# Shaping a minibinder against a bacterial guanylyltransferase

The target is a probable molybdenum cofactor guanylyltransferase from a Marinimicrobia bacterium.

Target sequence: MISASAFILIGGKSDRFGSQKWQSIIAGKSVFDHIWDACSGFEHRFVIGKKKPHKLVKPFIFDELEIQAPINGLYTALKHSKTDWILLLSCDLPLIDADVFQTLWDTRTKEADAVIPVAYDRNQGTSALYHKRILPHLESTFQHADHSLYSLTEKLNSIKVEFRDDKRFWNMNTKKDFVEISNFIANKV

Starting binder: MPPNAKDNIISLEDARIIRDAKRRIRSGSLTDKGDKRRMYILLRAILERTKNPSLRRDLLELMRAL

Predicted complex (target, then binder):
């Protein structure tokens, strides 16, 4: 059990995918359900988005800012969280698992502001832990032009965990990705 | 003060060692003196390659708990 709240982001742009990718079915479950179930060890789980899907019965929180960037979801999560630590998680990682989250959780320090995976040579800021104390830094950031998670996390006291090319961080961004990930899962039988 | 980005990266292997150490201390399952010594050596090696001040402080506390 992780004494934190997981916030799963839906409804971002799907330009390269052409549809709502989190609804795609892999191995009998939607991508959303794979990710939701991976977060079952968290004390609380929420969905964040601009629009509540008609048939979603999970706890839902509307984005509070008009900025079209993942940092908006982070702000919304921190404002609503009852726990000091939160997971911010995009809904495009169908292979993500609870072991990743436990590893990040146990790498926390008393003074760290964030625990961020590094995979595929990138900061995985939308599969990372953030402490609620960063909220003033976020509010300051919105007064500037640069709203990237990368810029924010470089200013924070961040602990980074190097995963290299770990397939649990394989982003499903295109229909080609969907096919490849589906085949990967099918071949693990 | 934010550290250099490279100074804040730990390997997945090192993160798993820290996780295992915390789990064993929390559960009280690390009772063998040889196992404690091995864990101490592993954590010290991580400490030697870690520059982040908050991680170093937490590692030292973890090592003292062995």
């Amino acid at each position: 059990m992780i004494s934190a709240s997981a916030f799963i982001l839906i409804g971002g742009k799907s330009d390269r995918f052409g549809s709502q990718k989190w609804q795609s079915i892999i191995a009998g479950k939607s991508v959303f359900d794979h990710i939701w179930d991976a977060c079952s060890g968290f004390e609380h789980r929420f969905v964040i988005g601009k629009k509540k899907p008609h048939k979603l019965v999970k706890p839902f929180i509307f984005d509070e800012l008009e900025i079209q960037a993942p940092i908006n979801g982070l702000y919304t999560a921190l404002k609503h969280s009852k726990t000091d630590w939160i997971l911010l998680l995009s809904c495009d990682l169908p292979l993500i698992d609870a072991d990743v989250f436990q590893t990040l959780w146990d790498t926390r320090t008393k003074e760290a502001d964030a625990v961020i995976p590094v995979a595929y040579d990138r900061n995985q800021g939308t599969s990372a832990l953030y402490h609620k104390r960063i909220l003033p830094h976020l509010e300051s950031t919105f007064q500037h032009a640069d709203h990237s998670l990368y810029s924010l996390t470089e200013k924070l006291n961040s602990i980074k965990v190097e995963f290299r090319d770990d397939k649990r961080f394989w982003n499903m961004n295109t229909k080609k990705d969907f096919v490849e990930i589906s085949n990967f899962i099918a071949n693990k039988v | 003060m934010p550290p250099n980005a490279k100074d804040n990266i730990i390997s997945l292997e090192d993160a798993r060692i820290i996780r295992d150490a915390k789990r064993r201390i929390r559960s009280g399952s690390l009772t063998d003196k040889g196992d404690k010594r091995r864990m101490y050596i592993l954590l010290r090696a991580i400490l030697e390659r870690t520059k982040n001040p908050s991680l170093r402080r937490d590692l030292l506390e973890l090592m003292r708990a062995l």

All structures and binding effects here are model predictions, and experiments might show something different.

## The first helix and the paired strand

The first mutant is p.Arg19Phe/p.Lys22Ala, in the binder's first helix. Arg19 forms salt bridges with the target's Asp99 and Asp106, hydrogen bonds to its Thr103 and rests against its Gln102. Lys22 hydrogen bonds to the target backbone at Asp106 and Arg108.

The mutant scores far below the starting design, which remains the baseline. The model cannot place it reliably, probably because neither phenylalanine nor alanine offers this acidic patch a positive charge or a side-chain hydrogen bond.

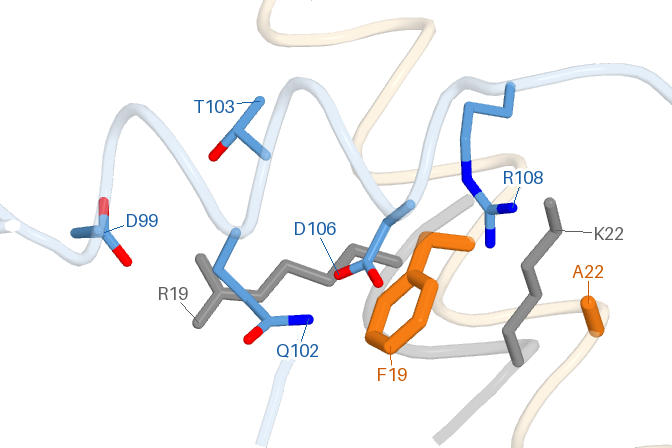
Close-up of p.Arg19Phe/p.Lys22Ala, with old side chains in gray, new ones in orange, and target residues Asp99, Gln102, Thr103, Asp106 and Arg108 in blue. Throughout, dashed lines are the polar contacts of just the one model drawn; the text follows the consensus of the predictions, so the two can differ.

In p.Ile10Glu/p.Leu12Tyr, the substitutions fall where the binder's short strand pairs with a target strand. Ile10 makes backbone hydrogen bonds to the target's Lys160 and Glu162 and lies against its Thr107 and Val161. Leu12, at the start of the first helix, also bonds to the Glu162 backbone and touches the target's Phe163.

Predicted binding is greatly reduced, and no dependable bound structure emerges. Burying a charge beside valine is likely costly, and tyrosine may be too large for its site.

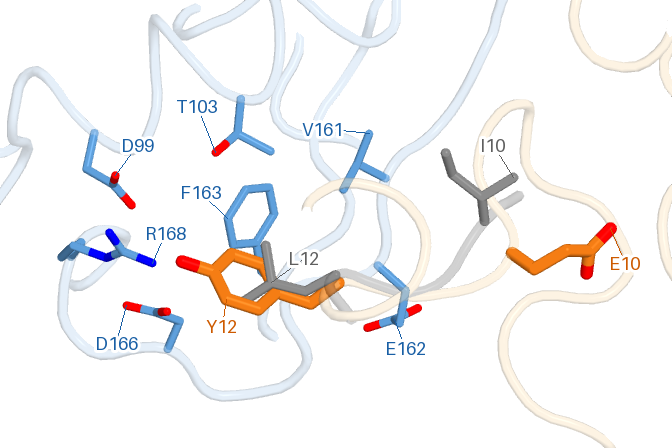
The p.Ile10Glu/p.Leu12Tyr mutant laid onto the baseline's pose, with target residues including Val161, Glu162 and Phe163.

The mutant p.Asn8Tyr/p.Leu12Lys changes that leucine together with the binder's Asn8, a loop residue that hydrogen bonds to the target backbone at Ser158 and Lys160.

By the model, it is much less likely to bind. Tyr8 loses those bonds and only grazes Lys160. Lys12 keeps the leucine's contacts and adds a salt bridge to the target's Asp166, but sits near its positive Arg164 and Arg168. Both the loosened loop and charge repulsion could contribute.

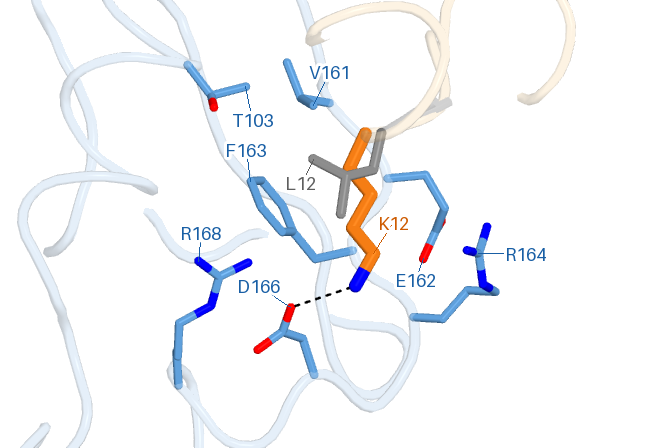
The p.Leu12Lys substitution with target residues including Phe163, Arg164, Asp166 and Arg168.

## The helices and the target's acidic residues

Next comes p.Pro3Glu/p.Arg23Gln. Neither Pro3, in the binder's opening loop, nor Arg23, in its first helix, has a lasting contact with the target.

Predicted binding is improved, and this mutant becomes the baseline. Glu3 makes no steady contact, and Gln23 only brushes the target's Gln102 and Asp106. Their effect may be indirect: the binder's Arg26 now forms a salt bridge with Asp106, its Lys22 settles against the same residue, and its Arg19 bonds to the backbone of the target's Asp99. Removing a charge from a crowded, positive helix may help the neighbors settle, though the two substitutions cannot be judged separately.

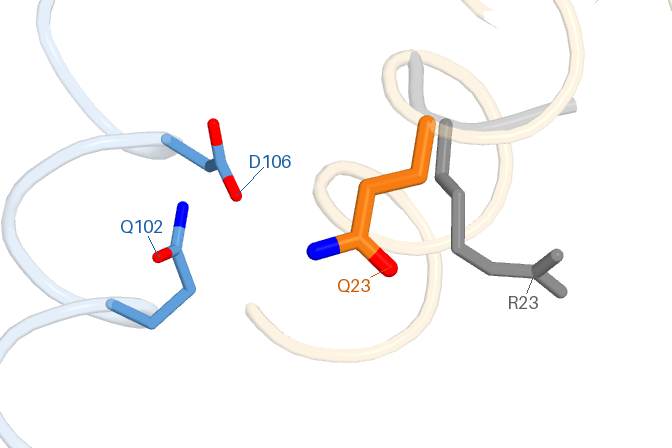
The p.Arg23Gln substitution with the target's Gln102 and Asp106.

The mutant p.Ile18Phe/p.Arg57Glu involves two binder helices. Ile18, in the first, lightly touches the target's Asp106, while Arg57, in the third, forms a salt bridge with the target's Glu111.

It scores far below the baseline. Phe18 reaches the target's Thr107 and Thr109, but Glu57 leaves an acid near an acid in place of the salt bridge. The binder's Asn8 and Leu12 also lose hydrogen bonds to the target backbone. The charge reversal is a plausible cause, and the bulky ring may shift the binder too.

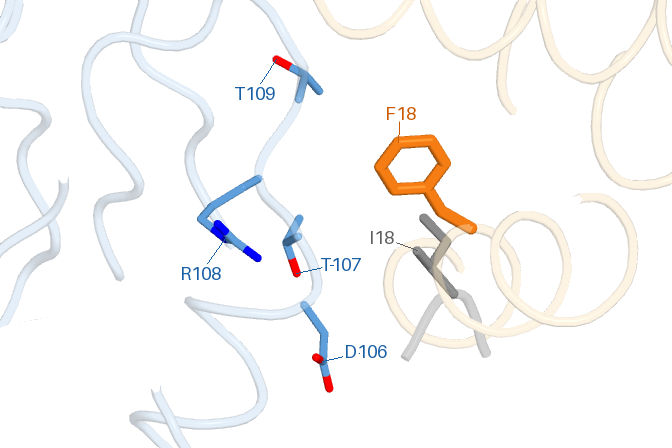
The p.Ile18Phe substitution with the target's Asp106, Thr107, Arg108 and Thr109.

With p.Arg16Phe/p.Arg26Trp, two arginines of the first helix become aromatic. In the baseline, Arg16 lies near the target's similarly charged Arg168, and Arg26 pairs with the target's Asp106.

Predicted binding is reduced. Phe16 only skims the target's Asp99 and Thr103, and Trp26 finds no stable partner. Any relief from repulsion seems too small to offset the lost salt bridge.

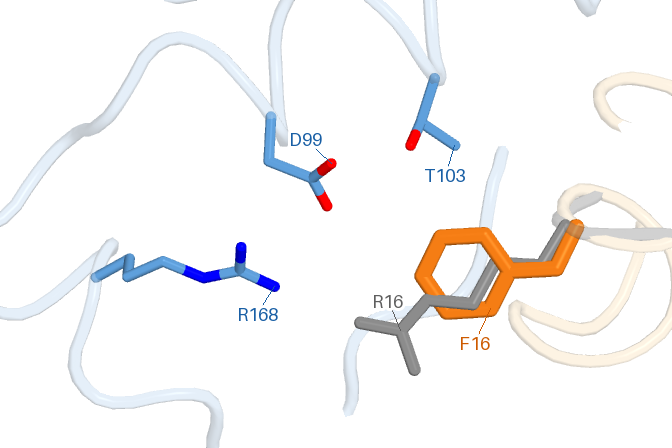
The p.Arg16Phe substitution with the target's Asp99, Thr103 and Arg168.

The mutant p.Arg16Lys/p.Asp58Leu revisits the arginine near the target's Arg168 and also changes the third helix. There, the binder's Asp58 lies against the target's Thr109 and hydrogen bonds to the backbone of its Lys110.

This pair scores above the baseline and is carried forward. Lys16 remains near Arg168 but forms a salt bridge with the target's Asp99. Leu58 gives up the hydrogen bond and stays against Thr109, while the binder's Ile9 gains contact with the target's Val118 and Glu162. Lysine may fit the acidic site better, and leucine may be easier to shield from water than aspartate. Either could account for the gain.

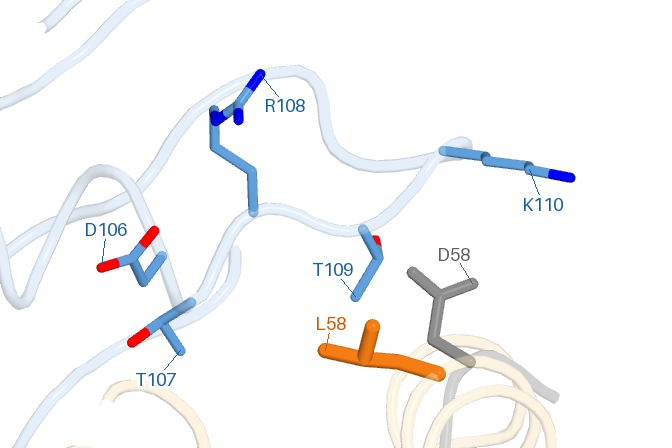
The p.Asp58Leu substitution with target residues including Thr109 and Lys110.

## The binder's loops and nearby helices

In p.Asn52Phe/p.Arg57Tyr, the binder's Asn52 is a loop residue in faint contact with the target's Ile159, and Arg57 is the partner of the target's Glu111.

The model finds this mutant far less likely to bind. Phe52 lies against the target's Asn157 and Ile159, but Tyr57 holds no steady contact. As with glutamate at position 57, losing the salt bridge accompanies a large drop, which suggests that the charge pair matters.

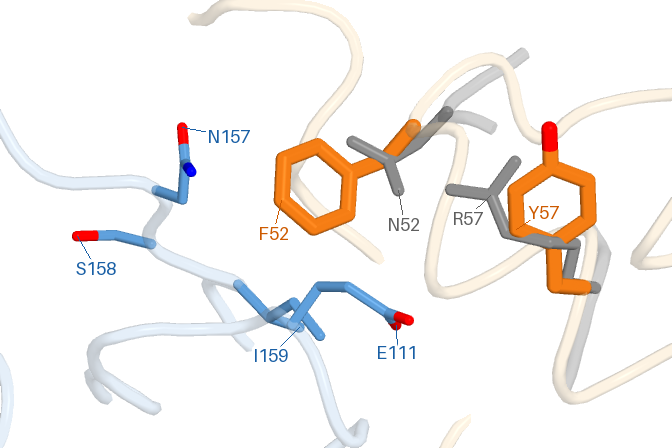
The p.Asn52Phe/p.Arg57Tyr substitutions with the target's Glu111, Asn157, Ser158 and Ile159.

The mutant p.Pro2Lys/p.Met63Ile alters the binder's opening loop and the far end of its third helix. Neither original residue consistently meets the target.

Predicted binding is essentially unchanged, and the baseline stays. The new side chains make no lasting contact either, which probably explains the result.

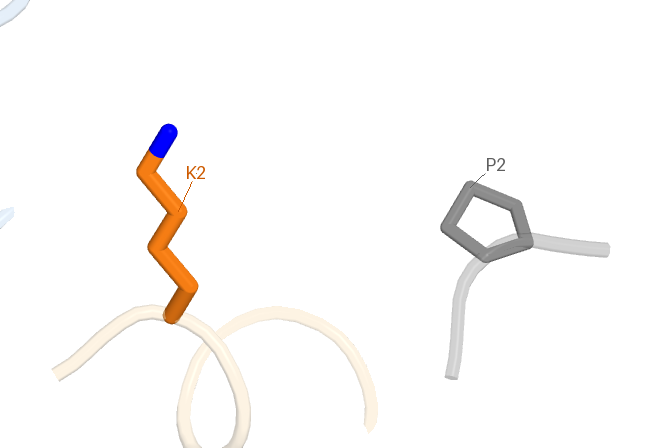
The p.Pro2Lys substitution, with the old binder laid onto the new pose and no target residue near enough to draw.

The substitutions p.Asn8Gln/p.Arg19Met lengthen one side chain and neutralize another. The binder's Asn8 bonds to the target backbone at Ser158 and Lys160, while its Arg19 makes polar contacts with the target's Asp99 and Thr103.

The mutant scores below the baseline. Met19 still fits against the target's Gln102, Thr103 and Asp106, but without the salt bridge or hydrogen bonds. Gln8 retains only a glancing contact with Lys160. Since tyrosine loses the same bonds, position 8 may need asparagine's short reach.

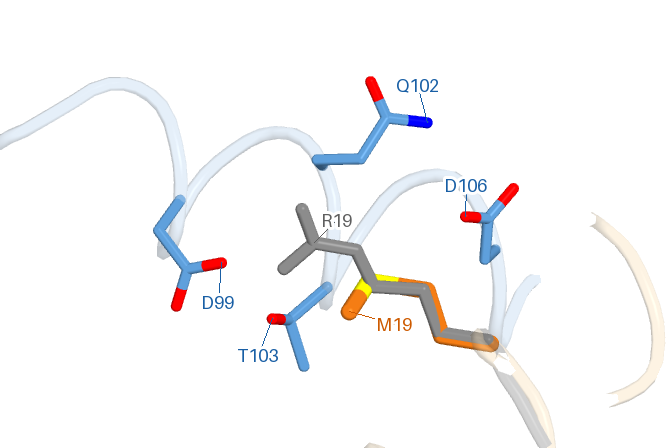
The p.Arg19Met substitution with the target's Asp99, Gln102, Thr103 and Asp106.

## Side-chain packing around the strand and third helix

The mutant p.Ile10Tyr/p.Ala15Val enlarges two binder residues. Ile10 pairs with the target strand and rests on its Val161. Ala15, in the first helix, is just within reach of the target's Thr103, Thr107 and Val161.

Predicted binding falls sharply, and the model settles on no reliable arrangement. There may be too little room for the added bulk. Taken with the earlier glutamate, this suggests that position 10 prefers a medium-sized nonpolar side chain.

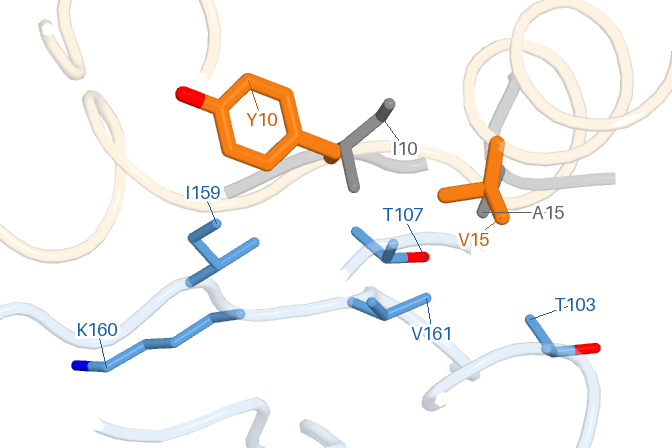
The p.Ile10Tyr/p.Ala15Val substitutions with target residues including Thr103, Thr107 and Val161.

In the third helix, p.Ser54Leu/p.Leu55Arg changes adjacent residues. Ser54 hydrogen bonds to the target's Thr109 and touches its Glu111, while Leu55 nestles against the target's Thr109 and Ile159.

This mutant scores far below the baseline, and its position on the target is uncertain. Leucine cannot supply serine's hydroxyl, and arginine brings charge to a partly nonpolar site, so either might disrupt the fit.

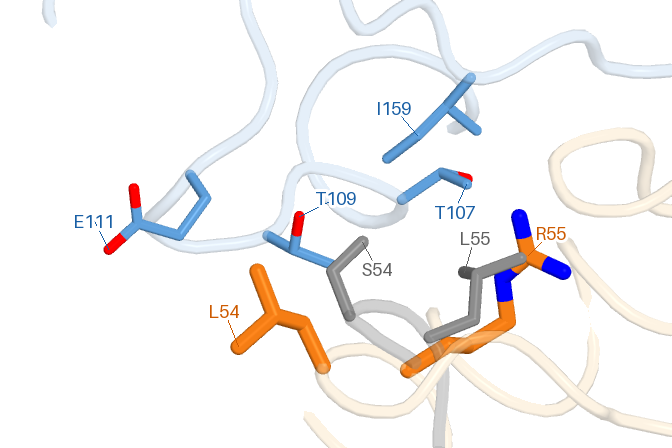
The p.Ser54Leu/p.Leu55Arg substitutions with the target's Thr107, Thr109, Glu111 and Ile159.

The mutant p.Ile9Trp/p.Leu58Thr changes Ile9, a strand residue lying across the target's Val118, Lys160 and Glu162, and Leu58, which meets the target's Thr109.

By the model, it is about as likely to bind as the baseline, which is retained. Trp9 covers the same target residues, while Thr58 keeps only slight contact with Thr109. Both positions seem tolerant, although opposing effects could be cancelling.

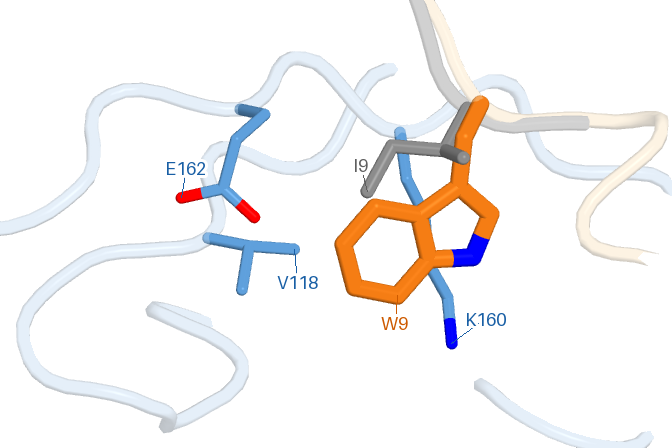
The p.Ile9Trp substitution with the target's Val118, Lys160 and Glu162.

With p.Arg19Asn/p.Leu55Ser, two binder side chains get shorter. Arg19 spans the target helix from Asp99 to Asp106, and Leu55 contacts the target's Thr109 and Ile159.

The result is a large reduction in predicted binding. Asn19 hydrogen bonds to Asp106 but no longer reaches Asp99 or Thr103 on that helix, and Ser55 hardly meets the leucine's partners. Both replacements appear too short to do the original jobs.

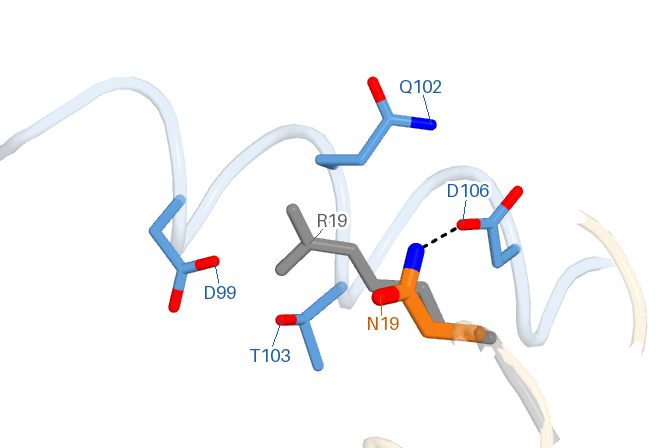
The p.Arg19Asn substitution with the target's Asp99, Gln102, Thr103 and Asp106.

The mutant p.Ser11Glu/p.Leu55Phe swaps the same leucine for a ring. It also changes Ser11, a binder strand residue that grazes the target's Val161 and Glu162.

It scores below the baseline. Glu11 gains a salt bridge with the target's Arg164, and Phe55 adds the target's Thr107 to the leucine's contacts, while the binder's Ile9 loses touch with the target's Val118. These contacts do not clearly explain the drop.

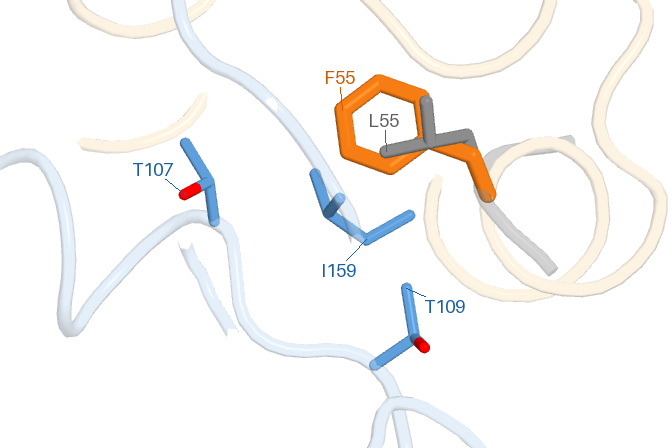
The p.Leu55Phe substitution with the target's Thr107, Thr109 and Ile159.

## The whole interface

The best design is p.Pro3Glu/p.Arg16Lys/p.Arg23Gln/p.Asp58Leu. It scores far above the starting binder, and its interface is predicted with confidence.

Final binder: MPENAKDNIISLEDAKIIRDAKQRIRSGSLTDKGDKRRMYILLRAILERTKNPSLRRLLLELMRAL

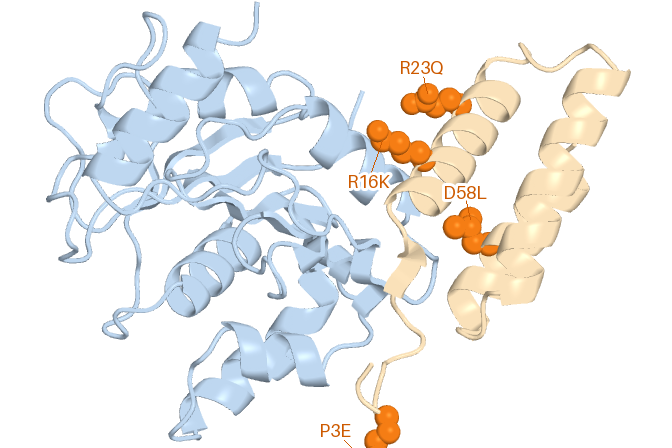
The final complex, with the target in pale blue, the binder in pale orange and side chains that differ from the start as orange spheres.

Because every mutant carries paired substitutions, preferences at single positions are inferences. The predictions favor a binder strand paired with the target backbone at Lys160 and Glu162, supported by a short hydrogen-bonding Asn8 and by aliphatic Ile10 and Leu12. Binder position 9 appears to accept a larger hydrophobic residue.

Facing the target's Asp99 and Asp106, they favor long, positive side chains, namely the binder's Lys16, Arg19 and Lys22, while position 23 can be neutral. On the third helix, they favor a small hydroxyl at Ser54 for the target's Thr109, Leu55 against the target's Ile159, and Arg57 opposite the target's Glu111. Binder position 58 does not need an acid.

The predictions argue against trading the binder's salt bridges for aromatic rings, putting charge at positions 10, 12 or 55, or crowding positions 10 and 15. They also caution against choosing a substitution for its added contacts alone, since several mutants gain new ones and still score below the baseline.